Engineer: The target is a DUF2141 domain-containing protein from Sphingomonas.

Target sequence: MAGERDAAAPAAQGLMRRVGLLLAALLAVAAAPPPSGPEPGTDEGRCRPGDNSPTIEVSVEGLKDRTGVLRLELYSSDPKDFLAGDKDLLAAGKTFRRVVEAPLASGPVKLCLRAPAPGTYALALIHDRDNKRSFSIWHDGVGFAGNPPVTHGKPPPDKARITIGNGQTQTVIIMNYMRGLFTFGPVGGK

Starting minibinder sequence: MTYKEIFKEAFKEELKLNGLPEKFDELFDSFLAFIENWFDDNEEEVMEQAKEFKELVKEAKAKQ

Predicted starting complex, target first:
């Protein structure tokens, strides 16, 4: 334990530290637990046998690996809603649905999401490779309906849209990852 | 430290690992713009990504 001892409030929870701190409340903040519990929008997003709701079947291509989980996220077509906070959207009565599923160890990877109605939506797929319920540009993958270029950052909302009718709509999402030092895109891309 | 300082420190080390120090300012500005476009100037999220980038560079350096 080389002891980079400069920061006396380590994650190891030295609950009996020598420091008589006025800021004892900060100790609790330093050890915030990872997110847990049901993920917002998953009950609404789940496809069920015998349900006549519109669905989207996503074929996932270009996975870097099969670790962690895939998070398929449905937003309204309103540009202000695109990739906005899930809890905020749901609290405001706006469209947000999610499917969370570990990719199969081999073979084709497909996800099914139940939409609220026929219409136009924005659709994003996150590959959360360590299941931390957050996005790391360095480690995680992302794809969008329509497979827009992502080399300059996240796409404009109108480039990530899908229009669905009744029944099942099928689409392909090609995943994008950080490649090397400064390139973000598909694993097989140049 | 600000997120720019964290990124700048780690970015310099990454360029040294790849032999590109003479282009630092231009590459850094492009890199920073890319990161900001992903997070829409959300300082908390950008700060988290800056810290992760610093650790990645530290790991890459340890492998040399």
């Amino acid at each position: 334990m080389a002891g980079e001892r400069d920061a006396a409030a380590p994650a190891a929870q030295g609950l009996m530290r020598r420091v008589g701190l006025l800021l004892a409340a900060l100790l609790a903040v330093a050890a915030a637990p990872p997110p847990s519990g049901p993920e917002p929008g998953t009950d609404e997003g789940r496809c069920r046998p015998g349900d006549n709701s519109p669905t989207i079947e996503v074929s996932v291509e270009g996975l870097k690996d099969r670790t962690g989980v895939l998070r398929l996220e449905l937003y309204s077509s309103d540009p202000k809603d695109f990739l906005a906070g899930d809890k905020d959207l749901l609290a405001a009565g706006k469209t947000f649905r999610r499917v969370v599923e570990a990719p199969l160890a081999s073979g084709p990877v497909k996800l099914c999401l139940r939409a609220p109605a026929p219409g136009t939506y924005a659709l994003a797929l996150i590959h959360d490779r360590d299941n931390k319920r957050s996005f790391s540009i360095w480690h995680d993958g992302v794809g969008f309906a329509g497979n827009p270029p992502v080399t300059h950052g996240k796409p404009p909302p109108d480039k990530a849209r899908i229009t669905i009718g009744n029944g099942q709509t099928q689409t392909v999402i090609i995943m994008n990852y950080m490649r090397g030092l400064f390139t973000f895109g598909p694993v097989g891309g140049k | 430290m600000t997120y720019k300082e964290i990124f700048k420190e780690a970015f310099k080390e990454e360029l040294k690992l790849n032999g590109l120090p003479e282009k630092f300012d231009e590459l850094f500005d492009s890199f920073l713009a890319f990161i900001e476009n992903w997070f829409d100037d959300n300082e908390e999220e950008v700060m988290e990504q800056a810290k992760e980038f610093k650790e990645l560079v530290k790991e890459a350096k340890a492998k040399q």

Analyst: However plausible, the structures and binding effects here are computed predictions, not measurements.

Engineer: In the first round, how does the binder substitution F34→Y, in helix 2, stack up against the starting design, our baseline?

Analyst: Far behind it in predicted binding. F34 nestles among the target's I137, T151, H152, G153 and F184. Tyrosine adds a hydroxyl that may be hard to accommodate there, but the variant cannot be placed reliably, so that is an inference.

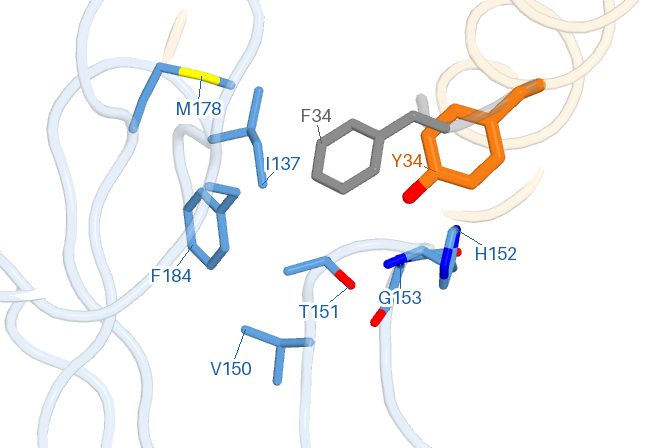
F34→Y overlaid on the earlier pose, with the old side chain gray, the new one orange, and target residues including I137, H152 and F184 blue. The close-ups each come from a single predicted structure, whose polar contacts are dashed; the text counts only contacts that most of the models share.

Engineer: What's the likely effect of W38→E + D40→Y, in helix 2 and the following loop?

Analyst: Likely a large loss in binding. W38 touches the target's F135, I137, V142, F144, G153, K154 and F184, whereas glutamate only grazes K154. In a shifted pose, Y40 trades a salt bridge with target K154 for packing and backbone hydrogen bonds at F135 and I137. Removing a ring from a hydrophobic pocket is a plausible cost, though neither substitution is isolated.

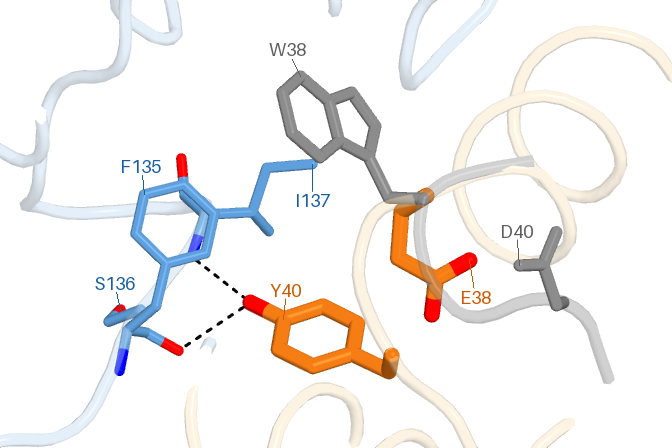
W38→E + D40→Y near target F135, S136 and I137, with the old binder overlaid on the new pose.

Engineer: Is weaker binding expected from N37→Q, in helix 2?

Analyst: Yes, much weaker binding is predicted. N37 hydrogen-bonds to the backbone of target H152 and rests against G153. Glutamine carries the same amide one carbon farther out, perhaps too far for this close approach, but there is no dependable pose to confirm it.

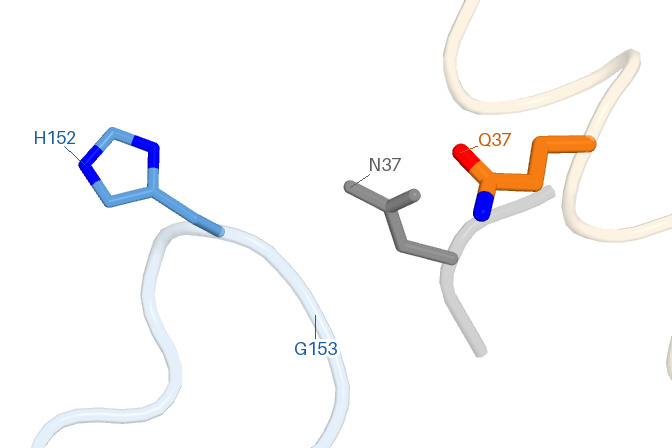
N37→Q overlaid on the earlier pose, beside target H152 and G153.

Engineer: With F7→I + F39→M, in helices 1 and 2, would the complex be more or less stable?

Analyst: Far less stable, by prediction. Binder F7 leans on target W138, and binder F39 on target F135. Both ring pairings are removed, which may explain the loss, but the variant's placement is uncertain and either substitution could be responsible.

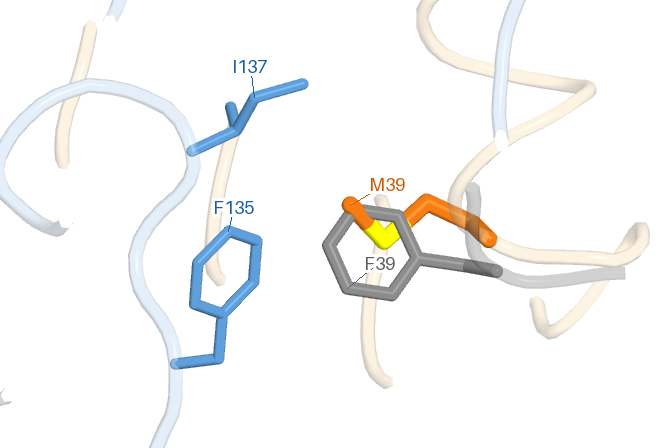
F39→M beside target F135 and I137.

Engineer: Briefly, what is the expected effect of L15→A + D40→H, in helix 1 and the loop after helix 2?

Analyst: It is expected to diminish binding. Binder position 15 has no consistent target contact either way, while H40 only brushes target K154, losing the salt bridge. Binder W38 gains target V150. The lost charge pair need not be the cause, since alanine could also weaken the binder's own packing.

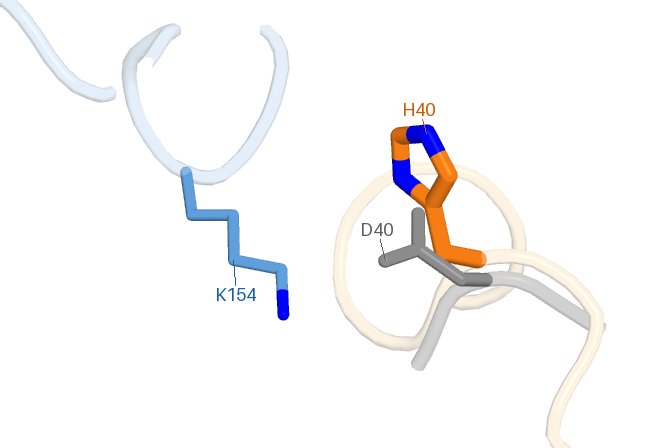
D40→H beside target K154.

Engineer: How does W38→Y stack up against the baseline?

Analyst: Roughly level in the predictions, so W38 stays. Tyrosine keeps the target's F135, I137, G153 and K154 but no longer reaches V142, F144 or F184. The pose moves, adding packing from binder Q49 to target I137 and W138, and from binder L20 to target L15. A smaller aromatic seems tolerable, perhaps helped by those additions.

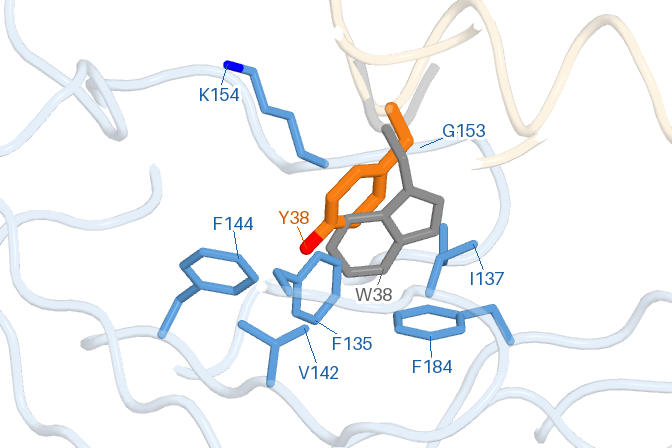
W38→Y among target residues including F135, I137, V142 and F144, with the old binder overlaid on the new pose.

Engineer: What's the likely effect of F31→R, in helix 2?

Analyst: Likely no real change in binding, and F31 is kept. Phenylalanine lies against target W138 and F182. In an adjusted pose, arginine gives up W138, retains F182 and hydrogen-bonds to the backbone of L181 and F182. Those bonds, and a new contact from binder L27 to target F182, may offset the missing ring.

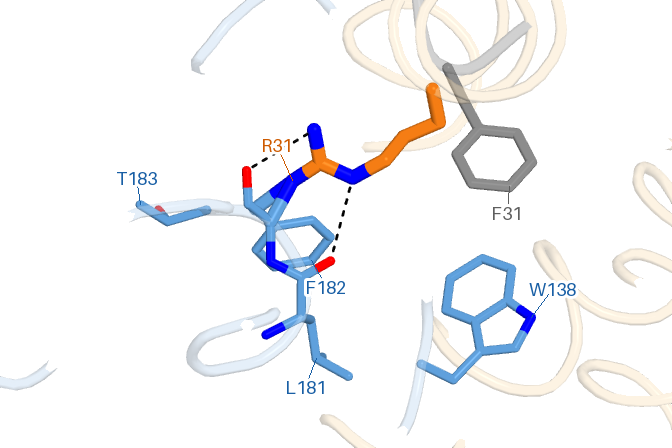
F31→R beside target W138, L181, F182 and T183.

Engineer: Is the variant with E52→N, in helix 3, expected to bind less well?

Analyst: Yes, weaker binding is expected. E52 hydrogen-bonds to target S136 and lies along W138, while asparagine scarcely reaches either, suggesting it is too short. Target F182 also loses binder F31 as a partner and gains L27.

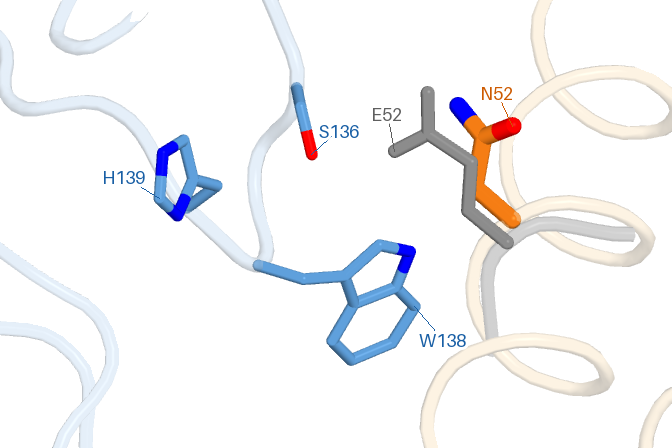
E52→N beside target S136, W138 and H139.

Engineer: If F7→Y + L56→H went into helices 1 and 3, would the complex be more or less stable?

Analyst: Less stable, as modelled. Y7 still meets target W138, but H56 loses leucine's hold on W138 and H139. Binder E52 also slips off target W138, and binder W38 off target F144. The more polar histidine is a reasonable suspect, though the pair cannot be separated.

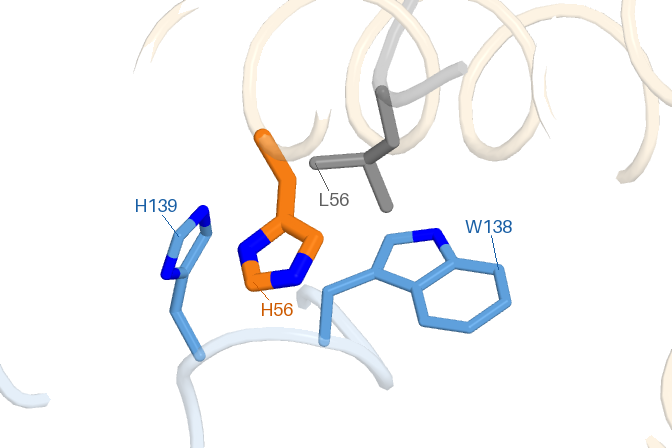
L56→H beside target W138 and H139.

Engineer: In short, what is expected from D40→G?

Analyst: It is expected to enhance binding, and it becomes the baseline. The salt bridge to target K154 disappears, yet the binder resettles, bringing its F11 to target L181 and its L27 to target F182. Glycine permits backbone angles that other residues resist, so this loop may benefit more from that freedom than from a charge pair.

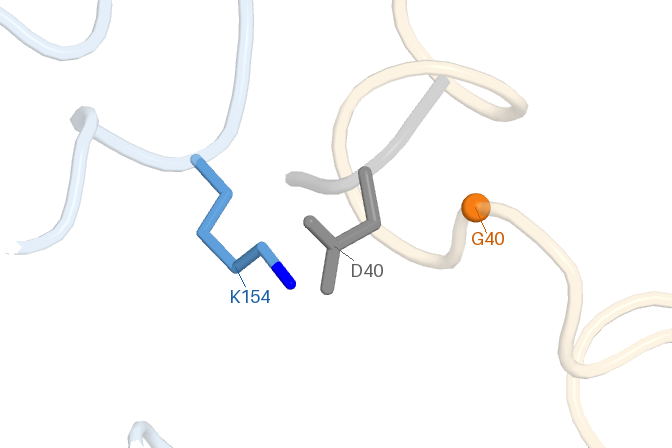
D40→G beside target K154.

Engineer: How does L20→I + A60→M, in the first loop and helix 3, compare with that new baseline?

Analyst: Behind it in predicted binding. Neither position touches the target consistently, before or after. The pose changes, losing both contacts gained last round and the hydrogen bond from binder N37 to target H152. The effect looks indirect, and the contacts don't reveal which substitution causes it.

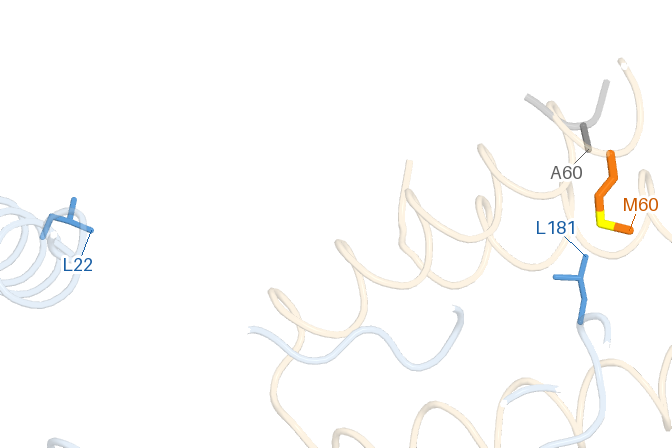
A60→M with target L22 and L181.

Engineer: What's the likely effect of E14→Y, in helix 1?

Analyst: Likely a loss in binding. E14 touches target L22 and L181, and tyrosine keeps only L181. As the binder moves, its F34 leaves target T151 and G153 for M178 and F182. The bulky ring may be pushing the interface into a poorer fit.

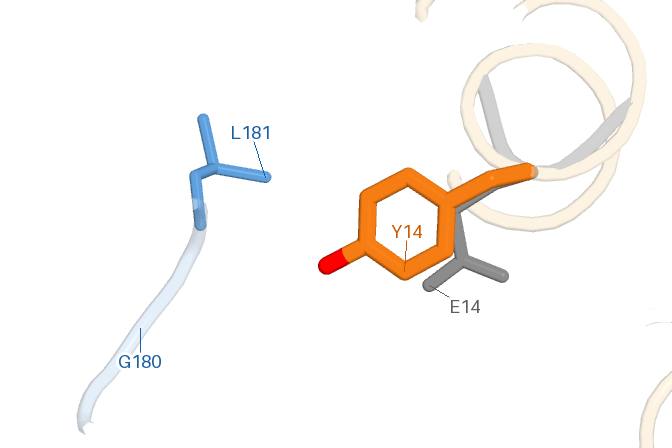
E14→Y near target G180 and L181, with the old binder overlaid on the new pose.

Engineer: Is weaker binding expected from F34→Y now that the baseline carries G40?

Analyst: Yes, weaker binding is predicted. Y34 keeps phenylalanine's neighbours and adds a hydrogen bond to the backbone of target V150. However, the binder shifts and its N37 loses the bond to target H152. The new bond may not repay the cost of burying a hydroxyl and making room for it.

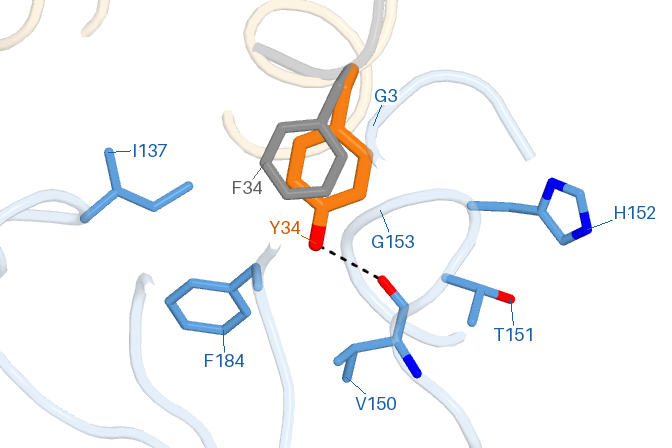
F34→Y among target residues including I137, V150, H152 and F184, with the old binder overlaid on the new pose.

Engineer: With E14→A + F53→Y, in helices 1 and 3, would the complex be more or less stable?

Analyst: More stable, by prediction, so both join G40 in the baseline. A14 touches target L181 and F182, where glutamate met L22 and L181. Y53 keeps target W138 and L181 and adds a hydrogen bond to the L181 backbone.

In the altered pose, binder N18 and L56 reach target F182 and L181 respectively, while the two contacts gained with G40 lapse. Binder N37 switches its backbone partner from target H152 to K154. Closer approach through alanine and the added bond could each help, but neither is tested alone.

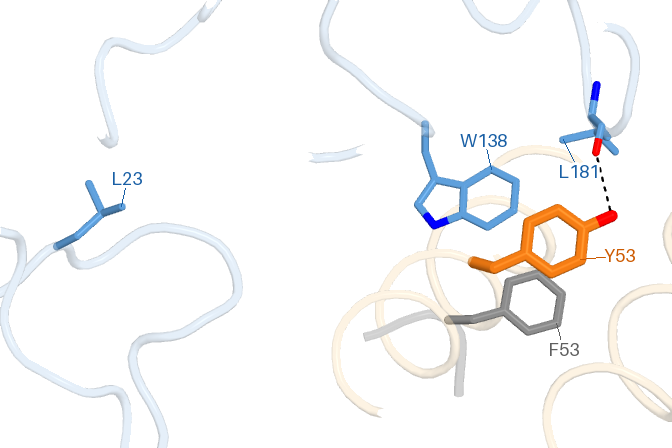
F53→Y with target L23, W138 and L181.

Engineer: Briefly, what is the expected effect of F34→K + G40→D?

Analyst: It is expected to diminish binding greatly. Lysine puts a charge where F34 meets target I137, F184 and the T151 to G153 loop. Aspartate undoes the favourable glycine, which itself has no regular target contact. Both could hurt, but no trustworthy pose emerges to show how.

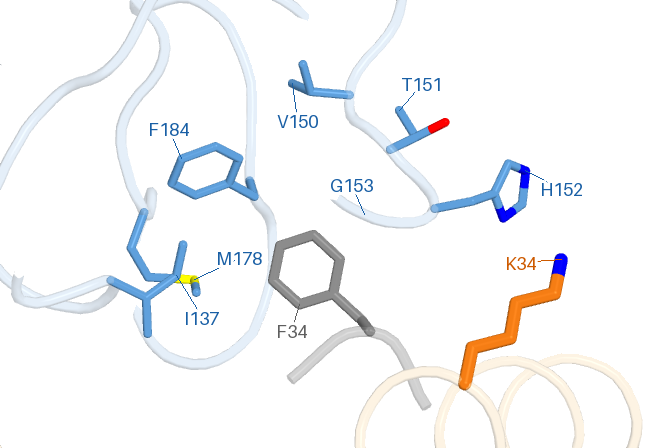
F34→K overlaid on the earlier pose, among target residues including I137, H152 and F184.

Engineer: Which design comes out best overall?

Analyst: The one carrying E14→A + D40→G + F53→Y, which has a confidently modelled interface and is predicted to bind better than the start.

Final sequence: MTYKEIFKEAFKEALKLNGLPEKFDELFDSFLAFIENWFGDNEEEVMEQAKEYKELVKEAKAKQ

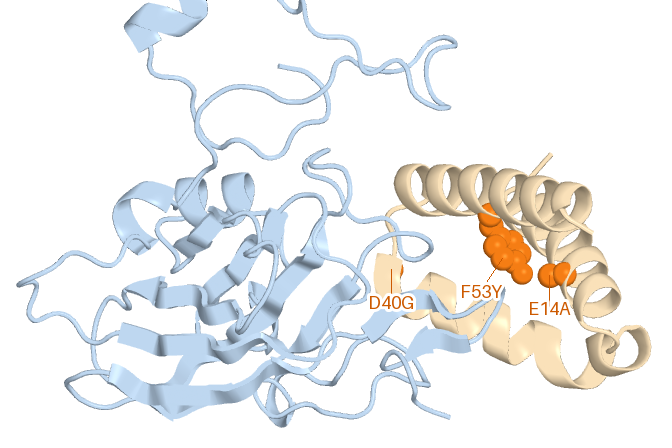
The final complex, with the target pale blue, the binder pale orange and the side chains changed from the start as orange spheres.

Engineer: What does this target want from a binder?

Analyst: The predictions favor aromatic anchors on helix 2: phenylalanine at 34, against target I137 and F184, and tryptophan or tyrosine at 38, against F135 and I137. They favor surrounding target W138 with binder F7, I35, Y53 and L56, along with F31, where arginine is also tolerated. Target L181 and F182 take mostly hydrophobic cover from helices 1 and 3, with A14 and Y53 favored as a pair.

Binder N37, Q49 and Y53 supply hydrogen bonds to the target backbone, E52 reaches target S136, and glycine suits the loop at 40. The predictions argue against a hydroxyl at 34, a longer amide at 37, a shorter side chain at 52 and a bulky ring at 14. On the less certain evidence of paired substitutions, they also disfavor charge at 34 or 38, histidine at 56, and removing the rings at 7 and 39.